Student: How does a binder hold on to a site where a little hydrophobic surface sits among charged side chains and exposed backbone? The target is the UPF0102 protein HMPREF1556_01299 from Bacteroidota, and the binder is a 72-residue minibinder.

Target sequence: MDEHLQTGALGEELACRYLERKGYRILERNWHFGHKEVDIIAQWGETLIIAEVKTRGVGSHISARDSVALEKQEHLIRAANAYVRQHALDLEVRYDILALDLKEDGGYTIEHITSAFYPQLRSSRRSRATSRRSHR

Starting binder: SERERIISERFNAYVARMATLLAGKTATREDVEELTAALEELKAMGMTEKDAIIMRTFINTLREIAEEREAQ

Predicted starting complex, target first:
Amino acid sequence: MDEHLQTGALGEELACRYLERKGYRILERNWHFGHKEVDIIAQWGETLIIAEVKTRGVGSHISARDSVALEKQEHLIRAANAYVRQHALDLEVRYDILALDLKEDGGYTIEHITSAFYPQLRSSRRSRATSRRSHR
Amino acid sequence: SERERIISERFNAYVARMATLLAGKTATREDVEELTAALEELKAMGMTEKDAIIMRTFINTLREIAEEREAQ
Repeated sequence: MDEHLQTGALGEELACRYLERKGYRILERNWHFGHKEVDIIAQWGETLIIAEVKTRGVGSHISARDSVALEKQEHLIRAANAYVRQHALDLEVRYDILALDLKEDGGYTIEHITSAFYPQLRSSRRSRATSRRSHR
Repeated sequence: SERERIISERFNAYVARMATLLAGKTATREDVEELTAALEELKAMGMTEKDAIIMRTFINTLREIAEEREAQ
């Protein structure tokens, strides 16, 4: 079990302030659906933004650019679908990463990765093993 | 160790307080002064540099909030 109370609130706040300065409208923070959570849900025009906040540790040159694991992508897609249905939205959905790097002086940087991943199509056009599953 | 446990408990308590001030956008200059002093005390006790950086970033953000409130 992972509690991000210590740094999660800071990262979320910094990410929200960044998005607001850029003109995004924040709709939800720490939105829960069952046992799943979404860090930030925002809106930009006709686009719903599902944003994941990543905070890097101090003292490393490793970029906070790590991709979102497939299991997490699936979670975010399900959460986004639930949110859209609950609010009867007719918006396109975009999945973003906001990567924070904390600096020694108490400053920070944010790298905003738009369209960090795309939902998989329900059926594959490549038609490998997945298309041969008969249970369809 | 017990010393590391005490530092960790105090750090977590300050982080929880700072998170509350952050969410409510209610930080004052006095809050910032108290938290800055707390940071120096924890550093003197042996707080890790990683935790010190996290707390300092929190405090800087709360300072911005306090300044924004005064400008309104």

Tutor: It has to cover the leucines while giving their polar neighbours partners. Binder helix 1 lies along target Q6 and E13, and helix 3 meets target L10, L14, R17 and the stretch from E104 to G106. All structures and binding changes here are computational predictions, not observations. Each round makes one swap in the incumbent, the best design so far.

Student: What does L22P do in binder helix 1?

Tutor: It ranks far worse. Leucine rests against target E13, whereas the proline variant cannot be placed reliably. Proline lacks a backbone NH and may distort the helix.

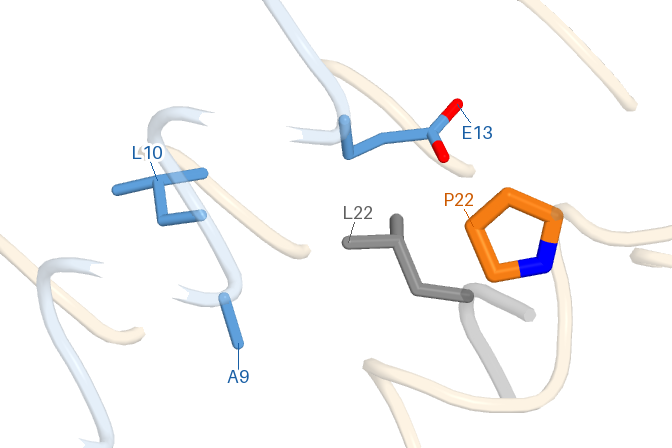
Binder swap L22P near target A9, L10 and E13, with the old side chain gray, the new one orange and target residues blue. These views use one predicted model apiece and draw its polar contacts as dashes; the text follows the consensus of the predictions, so the two can differ.

Student: And A19G, in the same helix?

Tutor: Predicted binding is essentially unchanged. Alanine only grazes target A9, and glycine makes no lasting contact, so the methyl seems to contribute little. A tie leaves the incumbent in place.

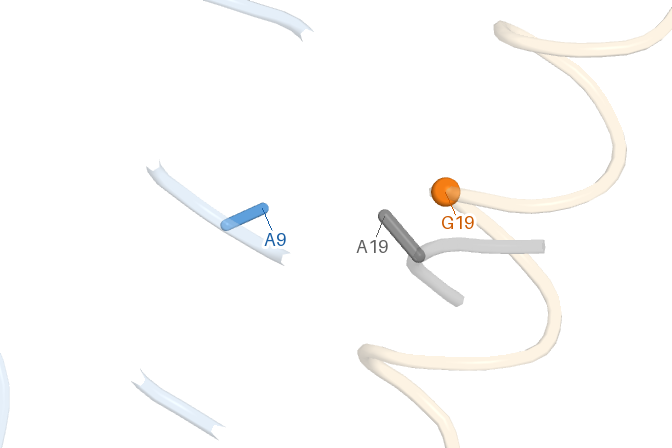
Binder swap A19G beside target A9.

Student: What about K25R, in the loop after that helix?

Tutor: It ranks about the same. Lysine forms a salt bridge with target E13, near the positive R29. Arginine pairs with target E20 instead, near both R17 and R29, plausibly an even trade.

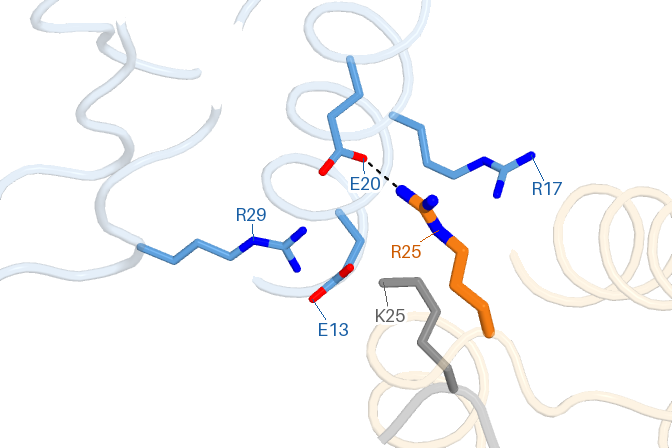
Binder swap K25R among target E13, R17, E20 and R29.

Student: How does T57F fare in helix 3?

Tutor: Predicted binding is far weaker. Threonine fits against target L10 and G106 and hydrogen bonds to the G106 backbone. Phenylalanine yields no dependable pose, perhaps because a ring cannot fit so close to the target's main chain.

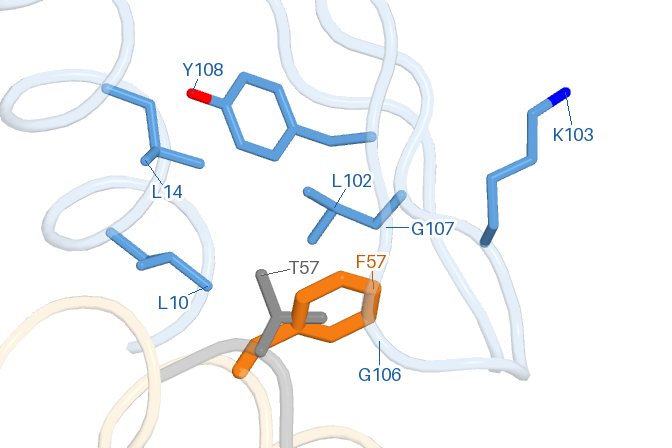
Binder swap T57F with target L10, L14, G106 and Y108.

Student: One turn earlier, what does I53H do?

Tutor: It ranks worse. Isoleucine leans on target E104, while histidine leaves the binder's placement uncertain. A flat, polar ring may substitute poorly for branched hydrocarbon.

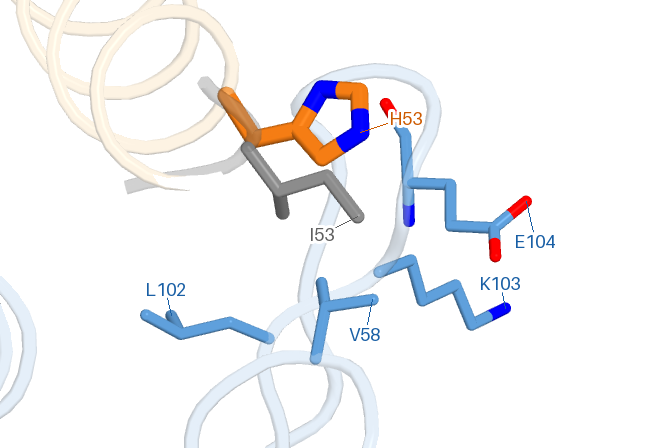
Binder swap I53H near target V58 and E104.

Student: And F58L, also in helix 3?

Tutor: Predicted affinity is lower. Phenylalanine covers target L10, and with leucine no clear arrangement emerges. Both are hydrophobic, so the ring's reach or shape probably matters.

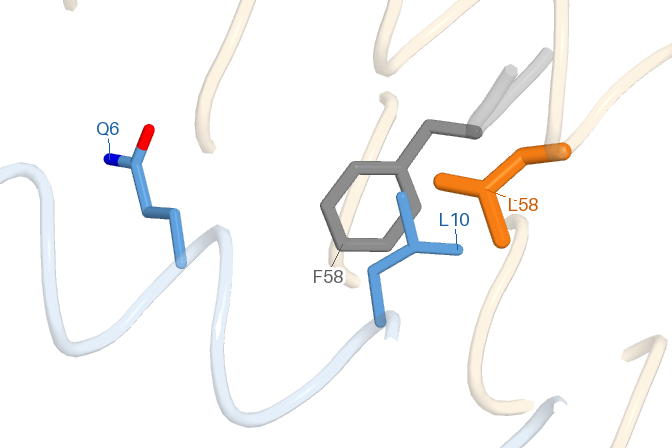
Binder swap F58L beside target Q6 and L10.

Student: What happens with I53W?

Tutor: It is far inferior by the score. Isoleucine's contact with target E104 gives way to an unresolved pose. Both rings lose here, the larger by more, which suggests limited room.

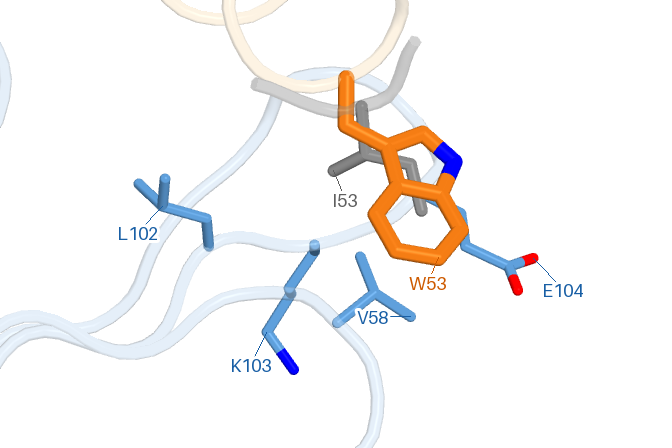
Binder swap I53W with target V58, L102, K103 and E104.

Student: And T57W?

Tutor: It ranks far worse. No trustworthy pose replaces threonine's fit against target L10 and G106. As with phenylalanine, crowding is a likely cause.

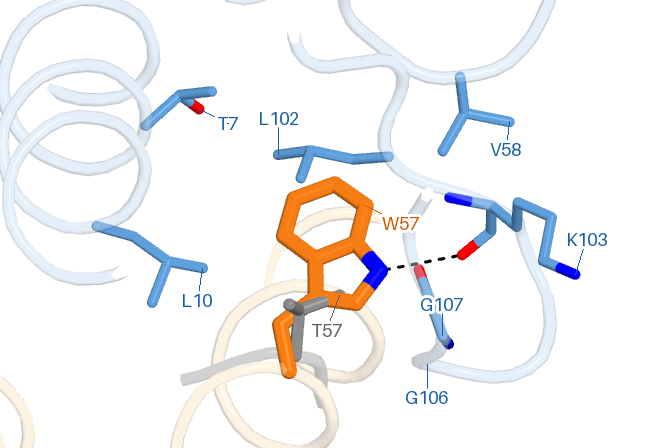
Binder swap T57W near target T7, L10, V58 and G106.

Student: Back in the loop, how does K25Y do?

Tutor: Predicted binding is reduced. The salt bridge to target E13 disappears, and tyrosine just brushes target R17. Binder I54 and T61 gain contacts with target L10 and R17 respectively, but these apparently cannot replace the charge pairing that lysine or arginine offers.

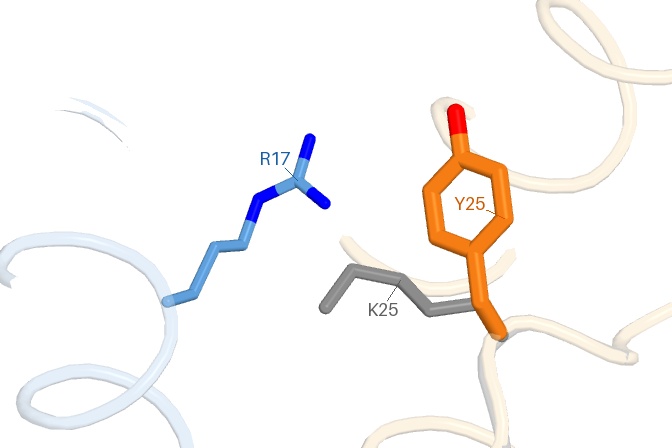
Binder swap K25Y near target R17, with the old binder laid onto the new pose.

Student: What about R56Q in helix 3?

Tutor: It is about level by the score. Arginine hydrogen bonds to the backbone of target E104 and lies against D105 and G106, while glutamine keeps only the G106 contact. Binder K25 gains a salt bridge to target E20 and binder T61 reaches target R17, which may compensate.

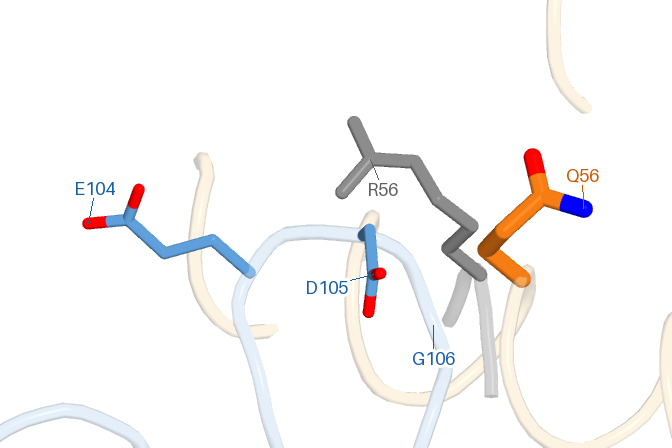
Binder swap R56Q beside target E104, D105 and G106.

Student: What does L22Y do in helix 1?

Tutor: Predicted affinity is much lower. Leucine sits against target E13, but the tyrosine variant has no reliable placement. The longer, rigid side chain may not fit.

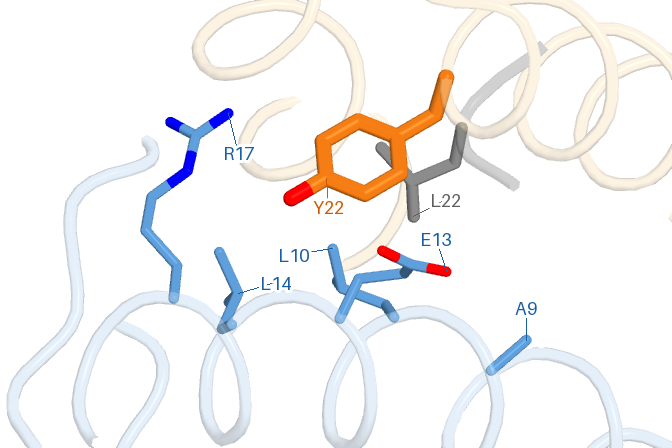
Binder swap L22Y near target L10, E13, L14 and R17.

Student: And T57N in helix 3?

Tutor: It ranks worse, so the starting design remains the incumbent. The binder adopts a different pose, in which asparagine keeps none of threonine's contacts with target L10 and G106. Being small and polar seems insufficient here.

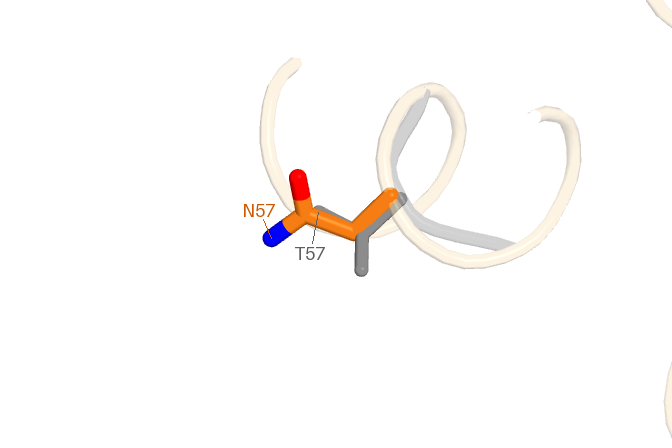
Binder swap T57N, with the old binder laid onto the new pose.

Student: How does F58Y fare?

Tutor: Predicted binding is far stronger, and this becomes the incumbent. Tyrosine covers target L10 as phenylalanine does. Elsewhere, binder K25 gains a salt bridge with target E20, and binder I54 and T61 settle against target Q6 and R17 respectively. The hydroxyl has no identified partner, so its own contacts don't explain the gain, though it may favor a subtly different seating.

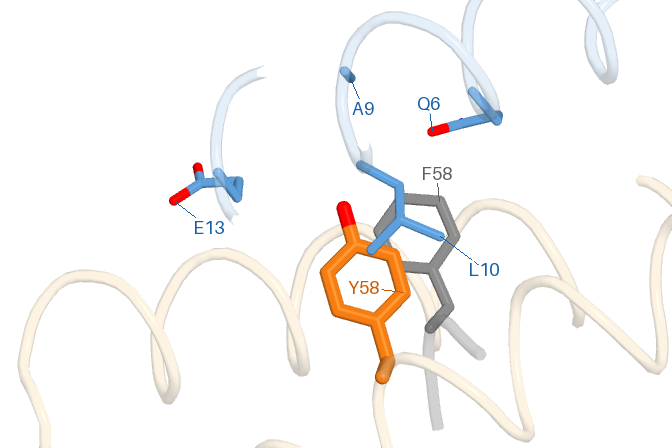
Binder swap F58Y with target Q6, A9, L10 and E13.

Student: With binder Y58 carried forward, what does L22Y do?

Tutor: It again ranks far worse. Leucine still touches target E13, and tyrosine again leaves the pose in doubt. Whatever disfavors it persists in both backgrounds.

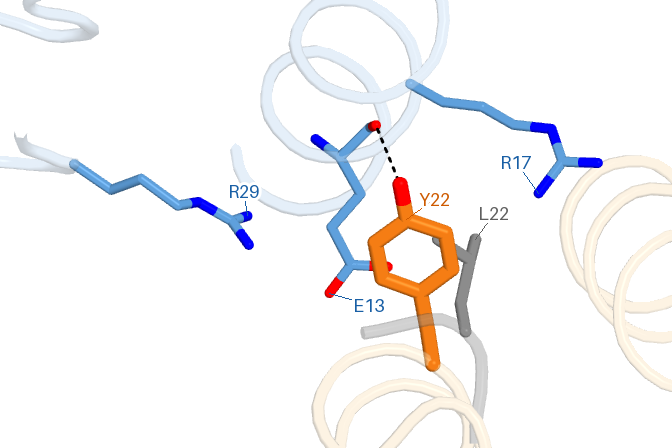
Binder swap L22Y near target E13, R17 and R29.

Student: And A23R, next door in helix 1?

Tutor: It is superior by the score and joins Y58 in the incumbent. Alanine scarcely reaches target E13, whereas arginine lies along E13 and R29 and forms a salt bridge with E13. That seems to outweigh both the nearby positive charge of target R29 and the loss of binder L22's contact with E13.

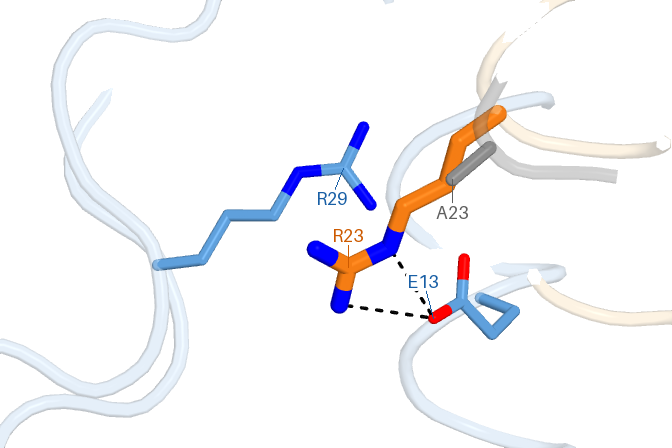
Binder swap A23R beside target E13 and R29.

Student: What does T61V do in helix 3?

Tutor: Predicted affinity is about the same, so threonine stays. It touches target L14 and R17, while the similarly shaped valine keeps only R17. The hydroxyl appears dispensable.

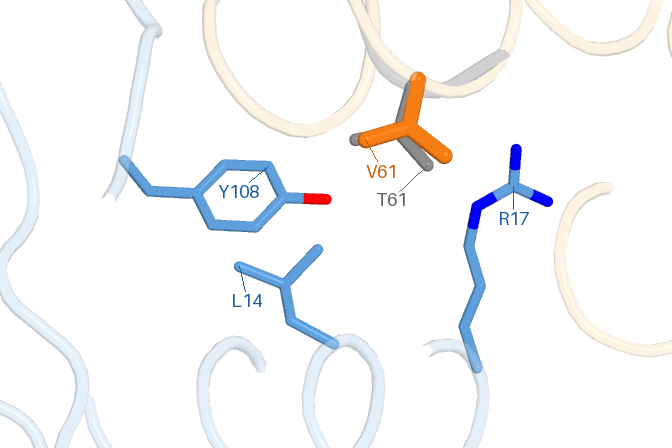
Binder swap T61V near target L14, R17 and Y108.

Student: And R56K?

Tutor: The ranking hardly moves, and arginine stays. Lysine loses the hydrogen bond to the target E104 backbone and only skims E104, D105 and G106. Together with the glutamine round, this suggests that bond adds little.

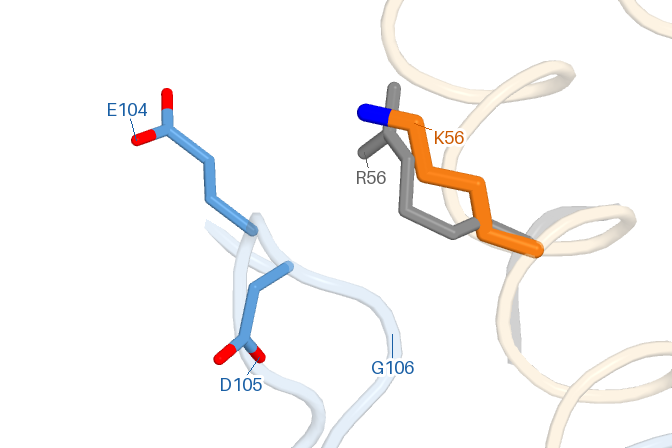
Binder swap R56K with target E104, D105 and G106.

Student: What about T57V?

Tutor: Predicted binding is roughly unchanged, so the incumbent stands. In this background threonine touches target L10 and G106 without the earlier hydrogen bond. Valine keeps both contacts and adds target Y108. Since asparagine and the aromatics lose in earlier rounds, a compact, beta-branched shape probably matters more than polarity.

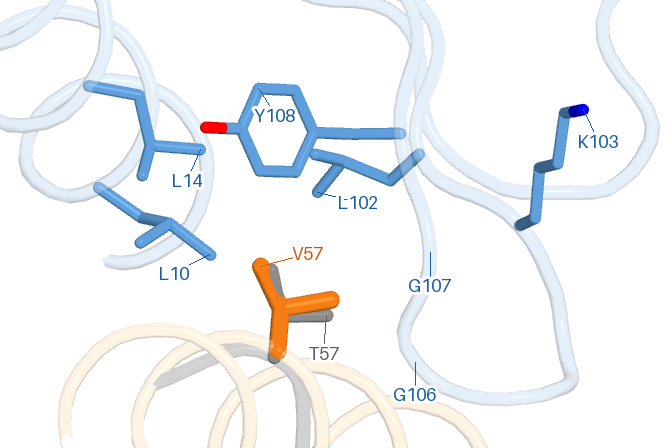
Binder swap T57V near target L10, G106 and Y108.

Student: Which design is best overall?

Tutor: The one carrying F58Y and A23R, which ranks far better than the start and has a confidently predicted interface.

Final binder: SERERIISERFNAYVARMATLLRGKTATREDVEELTAALEELKAMGMTEKDAIIMRTYINTLREIAEEREAQ

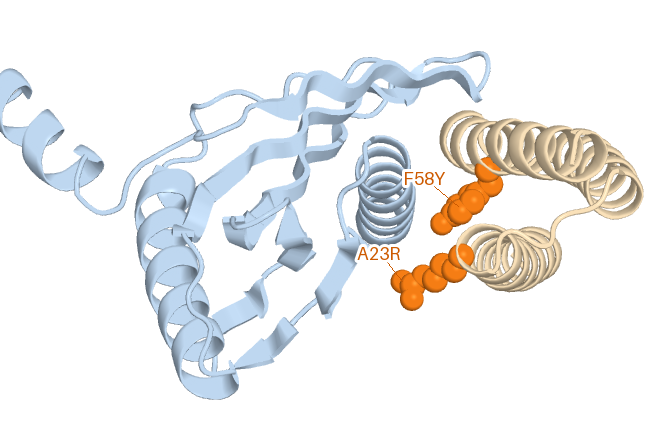
The whole final complex, with the target pale blue, the binder pale orange and binder R23 and Y58 as orange spheres.

Student: So what does this target want from a binder?

Tutor: The predictions favor a closely fitted centre over target L10, made by binder I54, T57 and Y58. Position 58 does best with tyrosine, ahead of phenylalanine and then leucine. Position 57 suits threonine or valine, and 53 suits isoleucine, against target V58 and E104. Binder F11, N12 and V15 meet target Q6, and binder N60 hydrogen bonds to the backbone of target D105 and G106, although no swap tests these.

Around that centre, they favor complementary charge: binder R23 for target E13, and lysine or arginine at binder 25 for target E20. Binder E64 and E68, also untested, pair with target R17, and E68 with target R21 too. Binder positions 19, 56 and 61 tolerate the modest changes tried. The predictions argue against rings at 53 or 57, asparagine at 57, proline or tyrosine at 22, and trading the positive charge at 25 for tyrosine.